The starting design, a nanobody (VHH) of 118 residues, had no reliably predicted position on its target, a methylated-DNA-[protein]-cysteine S-methyltransferase DNA binding domain-containing protein from Cyanophyceae. Every structure and binding outcome described here was computed, and none was measured.

Target sequence: MAKSAAFARIKSQVLTLTYSIPVGRVSTYRSLGEHLDVMPRHVAYILTTLKEEEKADLPWYRVVSDNGAVSAPNPVKAKAQMELLAAEGVAIGPQKTILNFAAIFVAAPDLASGIPPQKRSHPAPELSD

Starting nanobody: QVQLQESGGGLVQAGGSLRLSCAGSGRVKMGSRMAWFRQAPGKEREFVSSIWKKGGIPVYRDSVKGRFTIARDNAANAVYLQMNSLKPEDTAVYYCAALRRKLGKFYWGQGTQVTVSS

Predicted complex (target, then binder):
Amino acid sequence: MAKSAAFARIKSQVLTLTYSIPVGRVSTYRSLGEHLDVMPRHVAYILTTLKEEEKADLPWYRVVSDNGAVSAPNPVKAKAQMELLAAEGVAIGPQKTILNFAAIFVAAPDLASGIPPQKRSHPAPELSD
Amino acid sequence: QVQLQESGGGLVQAGGSLRLSCAGSGRVKMGSRMAWFRQAPGKEREFVSSIWKKGGIPVYRDSVKGRFTIARDNAANAVYLQMNSLKPEDTAVYYCAALRRKLGKFYWGQGTQVTVSS
Repeated sequence: MAKSAAFARIKSQVLTLTYSIPVGRVSTYRSLGEHLDVMPRHVAYILTTLKEEEKADLPWYRVVSDNGAVSAPNPVKAKAQMELLAAEGVAIGPQKTILNFAAIFVAAPDLASGIPPQKRSHPAPELSD
Repeated sequence: QVQLQESGGGLVQAGGSLRLSCAGSGRVKMGSRMAWFRQAPGKEREFVSSIWKKGGIPVYRDSVKGRFTIARDNAANAVYLQMNSLKPEDTAVYYCAALRRKLGKFYWGQGTQVTVSS
């Protein structure tokens, strides 16, 4: 299909953004999706279908659902994600939700990724001194 | 394959101490982050402590801060958990876990039983 080149570019950008999430911090499928002008479910698809060699050094577990929900579609992956986050000091409550989400969330525009926001309709807020 | 061996568990009186060890076997290097988890009967496995290979800054769950100390010996390919001032609520099977950066997931040891009697 003609989408394979565009998919490869978007996948590379998702991986780059994900690599830029600091230890102990998280971002969301929605924030990455809005930054790249793709649907959040496409970001989730990319991160959940990686081959083992593609996961090397990738902090895939630092990308969560809205409001800090750990809602991976597979219970085994959700448990693994929560354990990986806990080992970085991220507190997760009994409802599989990050307790201090607002304090540790980093929006995609604020990541040091080198990827500018893609044109869609809502560019990231700019701060100036 | 990563093979992790925990040791040092046992029965101890409340207020006592134990030192857990975890060693990697063969040519396998321990991962970039080593961790201890524990599981009490009828409960989910819970995080206890972790340490990065580089920098060595430890992380602890709140309930063990000041009582437990994690240390890493990269030359010995080992990680340790010094547990002081043990309480009955620390009773659990303790698991060593290694983050395998190539695979992006933890590998788990077999566990060692720690029993703290009052």

Residues were numbered sequentially along each chain, rather than by an antibody scheme. All mutations lay in the binder's complementarity-determining regions (CDRs), and each mutant was built from, and compared with, the best design so far.

## Mutant 1

Ser50Met/Trp52Lys in CDR2, together with Leu103Glu in CDR3, underperformed the starting design in silico. Two hydrophobic side chains became charged, and a small hydroxyl gave way to a long thioether. Neither design could be placed dependably on the target, so no contact explained the difference.

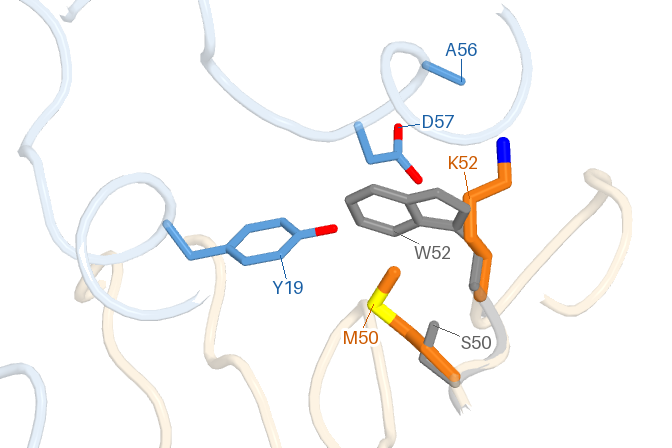
Trp52Lys and Ser50Met near target Tyr19, Ala56 and Asp57, with the old binder laid onto the new pose, old side chains gray, new ones orange and target residues blue. In every panel, a dashed line is a polar contact in that particular model; the text goes by what most predictions agree on, which may be fewer bonds.

## Mutant 2

Ser50Gln/Gly104Thr/Phe106Tyr was predicted to weaken binding. It lengthened a polar CDR2 side chain and, in CDR3, replaced a flexible glycine with a branched residue and added a hydroxyl to an aromatic ring. The binding mode remained unresolved.

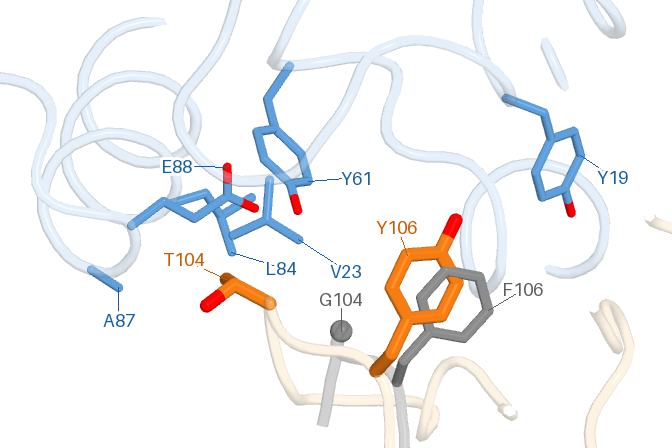
Gly104Thr and Phe106Tyr near target Tyr61, Leu84 and Ala87, with the old binder laid onto the new pose.

## Mutant 3

Ser50Asn/Leu103Val was inferior by the score, and the starting design was retained. An amide in CDR2 and a shorter aliphatic group in CDR3 again gave no trustworthy interface to interpret.

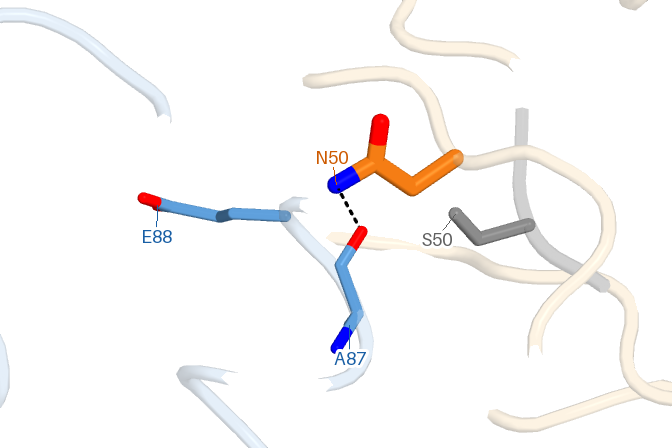
Ser50Asn with target Ala87 and Glu88.

## Mutant 4

With Trp52Leu/Arg100Ser, the modelled interaction became far stronger, and this mutant became the best design so far. The nanobody now adopted a defined pose, with CDR3 reaching target Asp57 and Trp60, and CDR1 and CDR2 meeting target Ala87. Yet neither Leu52 in CDR2 nor Ser100 in CDR3 touched the target consistently. Removing bulky side chains may have let the neighbouring residues settle, but neither mutation could be credited alone.

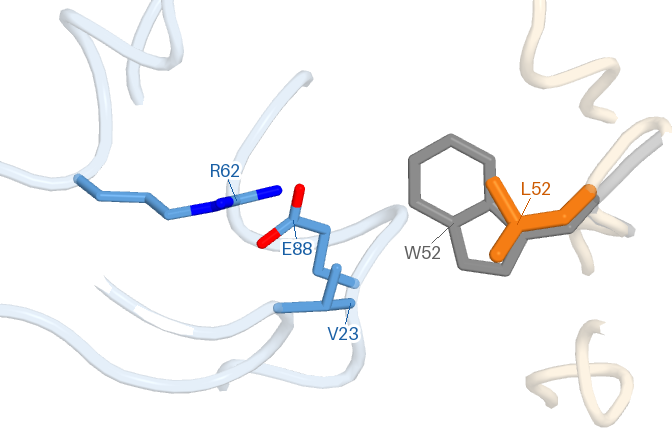
Trp52Leu with target Val23, Arg62 and Glu88.

## Mutant 5

Arg33Lys/Gly104Ala was expected to hurt binding severely. In CDR1, Arg33 had rested against target Ala87 and hydrogen-bonded to its backbone, while the backbone of Gly104 in CDR3 had bonded to target Trp60. The mutant lost its defined pose. Lysine keeps arginine's charge but not its hydrogen-bonding geometry, and alanine restricts the backbone, so either could have been responsible.

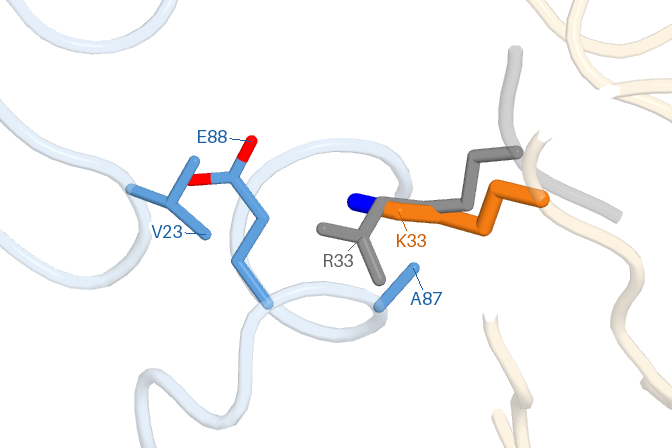
Arg33Lys with target Val23, Ala87 and Glu88.

## Mutant 6

The CDR3 pair Arg101Tyr/Lys102Tyr underperformed in silico. Arg101 had lain against target Asp57, forming a salt bridge and a hydrogen bond between backbones, whereas Lys102 had only grazed target Glu52, Lys55 and Ala56. With the tyrosines, placement became uncertain, perhaps because adjacent rings fitted poorly against this charged edge.

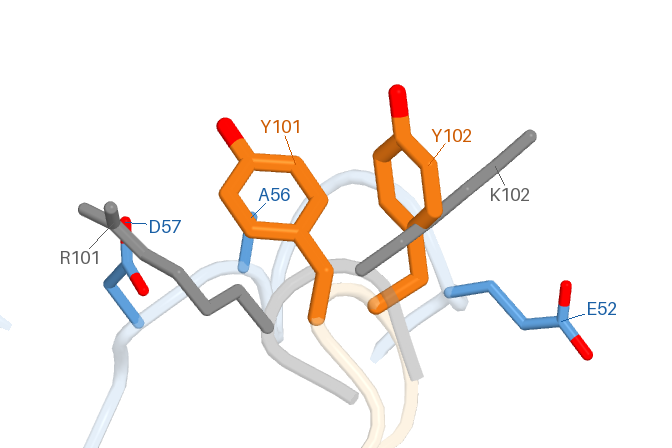
Arg101Tyr and Lys102Tyr with target Glu52, Ala56 and Asp57.

## Mutant 7

Arg33His/Arg101Leu/Lys102Arg was far inferior by the score. No dependable pose remained. Histidine may have been too short to reproduce the bond from Arg33 to target Ala87, and leucine could not form a salt bridge with target Asp57, although the individual effects were inseparable.

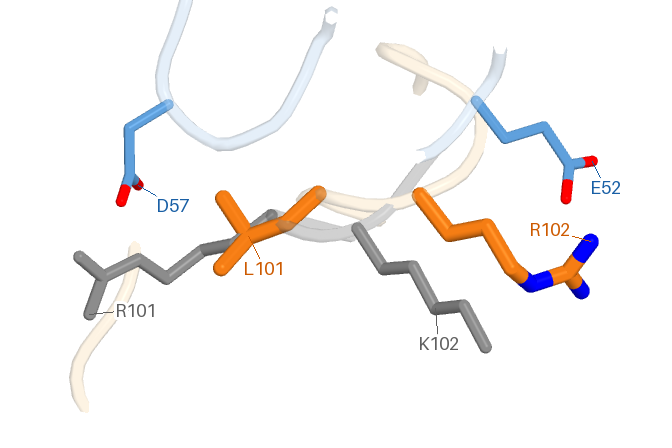
Arg101Leu and Lys102Arg near target Glu52 and Asp57, with the mutant laid onto the earlier pose.

## Mutant 8

The modelled interaction became much weaker with Ser50Trp/Arg101Glu. Binder Ser50 had sat against target Ala87 and hydrogen-bonded to its backbone, in a space probably too tight for an indole ring. Glutamate also reversed the charge that had faced target Asp57. The mutant could not be positioned reliably, leaving both explanations tentative.

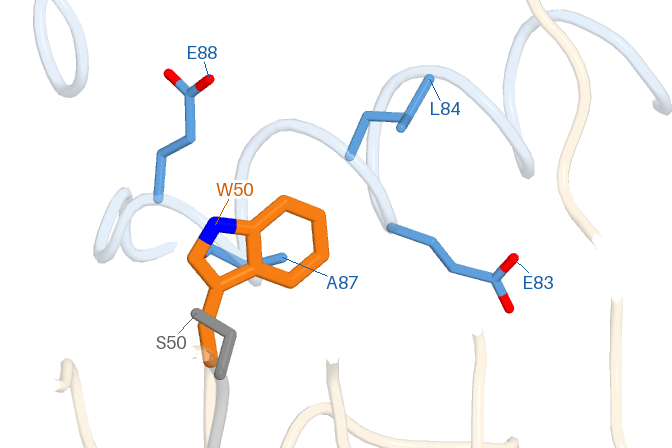
Ser50Trp near target Glu83, Leu84, Ala87 and Glu88, with the mutant laid onto the earlier pose.

## Mutant 9

Arg101Asp/Lys102Arg left predicted binding essentially unchanged and was not carried forward. Asp101 kept the backbone hydrogen bond to target Asp57, although like charges now faced each other. Arg102 merely brushed the target, and binder Arg33 gained packing against target Glu88. The salt bridge at position 101 therefore appeared dispensable, or at least easily compensated.

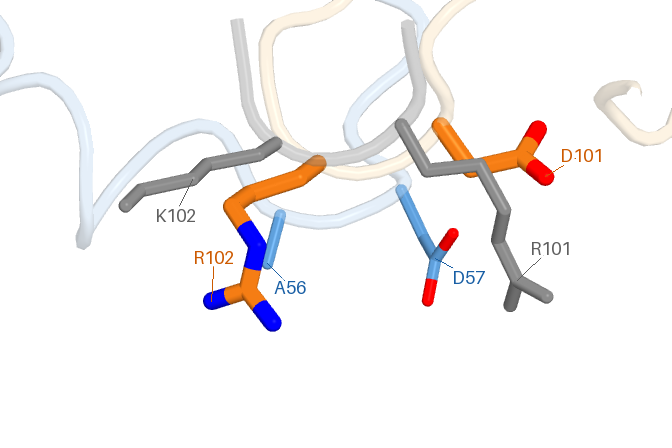
Arg101Asp and Lys102Arg with target Ala56 and Asp57.

## Mutant 10

Arg33Tyr/Lys102Glu was predicted to weaken binding greatly. The binder no longer had a clear position. A rigid ring may have failed to replace arginine against target Ala87, and glutamate may have been repelled by target Glu52, which Lys102 had lightly touched.

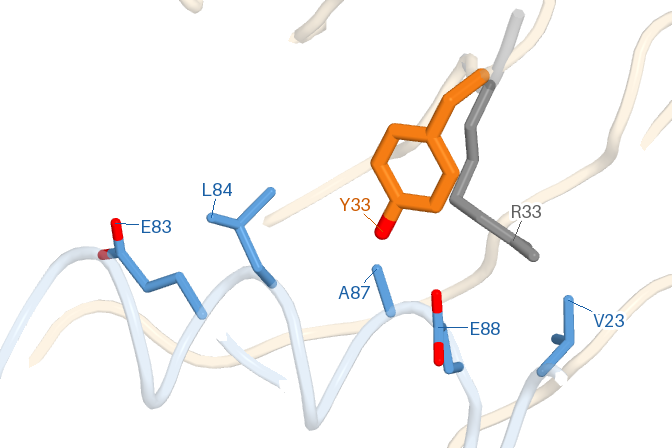
Arg33Tyr near target Val23, Ala87 and Glu88, with the mutant laid onto the earlier pose.

## Mutant 11

In silico, Arg33Ile/Arg101Ile/Phe106Ala outperformed the best design so far by a wide margin and replaced it. The pose shifted. Ile33 leaned on target Glu88, where arginine had bonded to Ala87. Position 101 left target Asp57, its isoleucine lying against target Tyr61 and its backbone hydrogen-bonding to Trp60. Phe106 in CDR3 had covered target Leu84 and Ala87, whereas alanine only skimmed Glu83.

In the binder's framework, Phe37 moved from target Glu83 to Ala86 and Ala87, Phe47 met target Gly89, and Arg45 lost both a salt bridge with target Glu83 and its proximity to the like-charged Lys79. Nonpolar packing seemed to suit this surface better than the earlier charge pairs, but the gain belonged to the three mutations jointly.

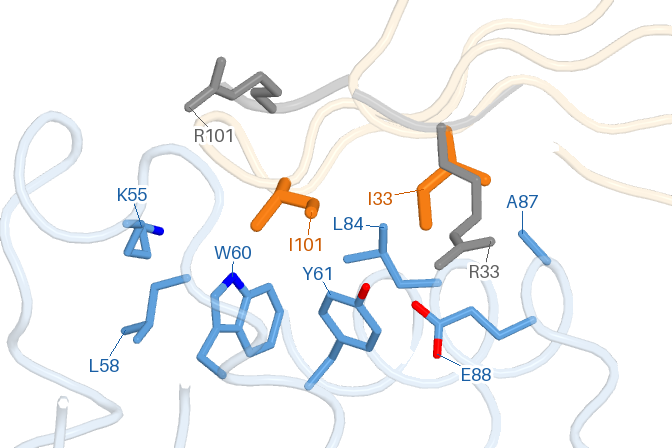
Arg101Ile and Arg33Ile near target Trp60, Tyr61, Ala87 and Glu88, with the old binder laid onto the new pose.

## Mutant 12

Ser32Ala/Ile101Val proved far inferior by the score. In CDR1, alanine lost the glancing contact of Ser32 with target Asp57, while Val101 kept both the backbone bond to target Trp60 and the packing against Tyr61. These local changes hardly explained the loss. Elsewhere, however, binder Phe37 left target Ala86 and Ala87, binder Phe47 moved from target Gly89 to Ala86, and binder Arg45 again approached target Lys79, suggesting a less favorable seating overall.

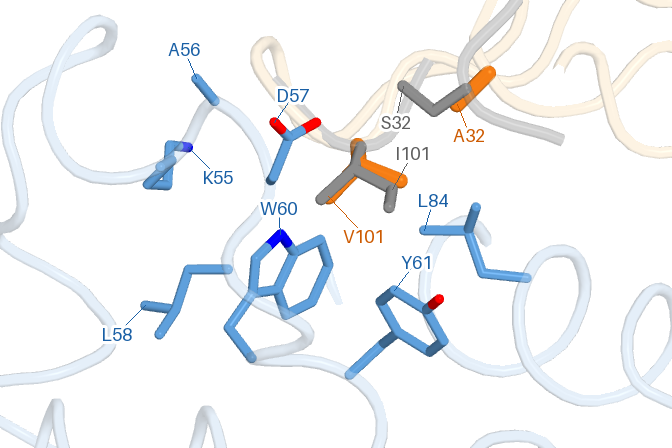
Ile101Val and Ser32Ala with target Asp57, Trp60 and Tyr61.

## Mutant 13

Ile33Leu/Leu52Asp made the modelled interaction far weaker. Ile33 had contacted target Glu88, and Leu52 had by now come to rest on target Val23, but the mutant had no credible pose. Placing a carboxylate against valine was plausibly costly, though the altered branching at position 33 may also have mattered.

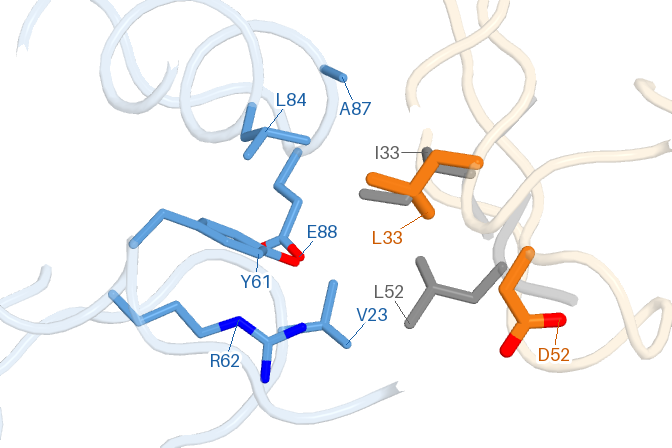
Ile33Leu and Leu52Asp with target Val23, Ala87 and Glu88.

## Mutant 14

Met30Glu/Gly104Glu was predicted to strengthen binding, and both mutations were carried forward. Gly104 had made only faint contact with target Trp60 and Ala80. Glu104 instead lay along target Lys55 and Trp60 and formed salt bridges with Lys55 and Lys77, its methylenes offering packing and its carboxylate a complementary charge. Position 30 in CDR1 had no persistent contact before or after. This made Glu104 the likelier contributor, although it was never tested alone.

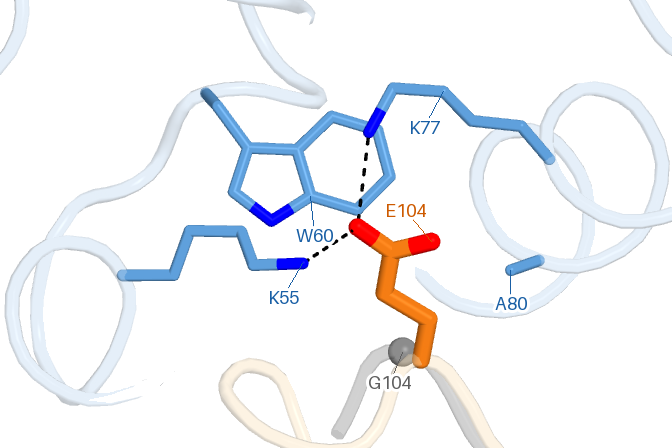
Gly104Glu with target Lys55, Trp60, Lys77 and Ala80.

## Mutant 15

Val59His/Lys102Arg underperformed markedly in silico and was discarded. In CDR2, Val59 had lightly touched target Val23, Glu88 and Gly89, whereas histidine pressed against Glu88. Arg102 kept the lysine's contact with target Glu52 and added Ala56. Binder Phe47 and Ser50 also gained packing, but binder Phe37 and Leu99 lost theirs on target Ala87, and binder Ile57 left target Val23. The larger side chains may have gained local contact at the expense of hydrophobic packing elsewhere.

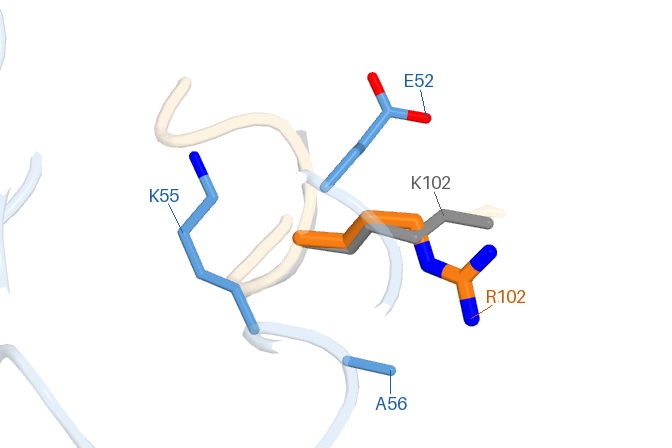
Lys102Arg with target Glu52, Lys55 and Ala56.

## The resulting interface

Mutant 14 was the best design overall. It carried Met30Glu/Arg33Ile/Trp52Leu/Arg100Ser/Arg101Ile/Gly104Glu/Phe106Ala, was far superior to the start by the score, and had a confidently predicted interface.

Final sequence: QVQLQESGGGLVQAGGSLRLSCAGSGRVKEGSIMAWFRQAPGKEREFVSSILKKGGIPVYRDSVKGRFTIARDNAANAVYLQMNSLKPEDTAVYYCAALSIKLEKAYWGQGTQVTVSS

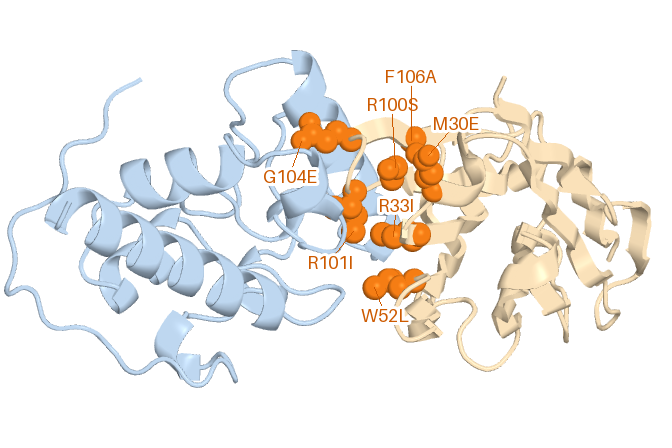
The final complex, with the target pale blue, the binder pale orange and side chains that differ from the start as orange spheres.

The predictions favored a largely nonpolar binder face around target Ala87. Binder Ile33, Phe37, Phe47 and Leu99 converged on that helical residue, and the small, polar Ser50 hydrogen-bonded to its backbone. Aliphatic side chains suited the neighbouring patches, with binder Leu52 and Ile57 on target Val23 and binder Ile101 on target Tyr61. Charge was favored where the target offered its complement: binder Glu104 bridged target Lys55 and Lys77, while binder Lys54 and Lys102 lay against target Asp57 and Glu52, respectively.

The predictions disfavored mutants with larger residues at binder position 50, a charge at 52, or added bulk at 59 and 102, although each of these changes came with others. Even the conservative Ile33Leu and Ile101Val belonged to mutants with large predicted losses, suggesting that this target required a close match of shape as well as hydrophobic character.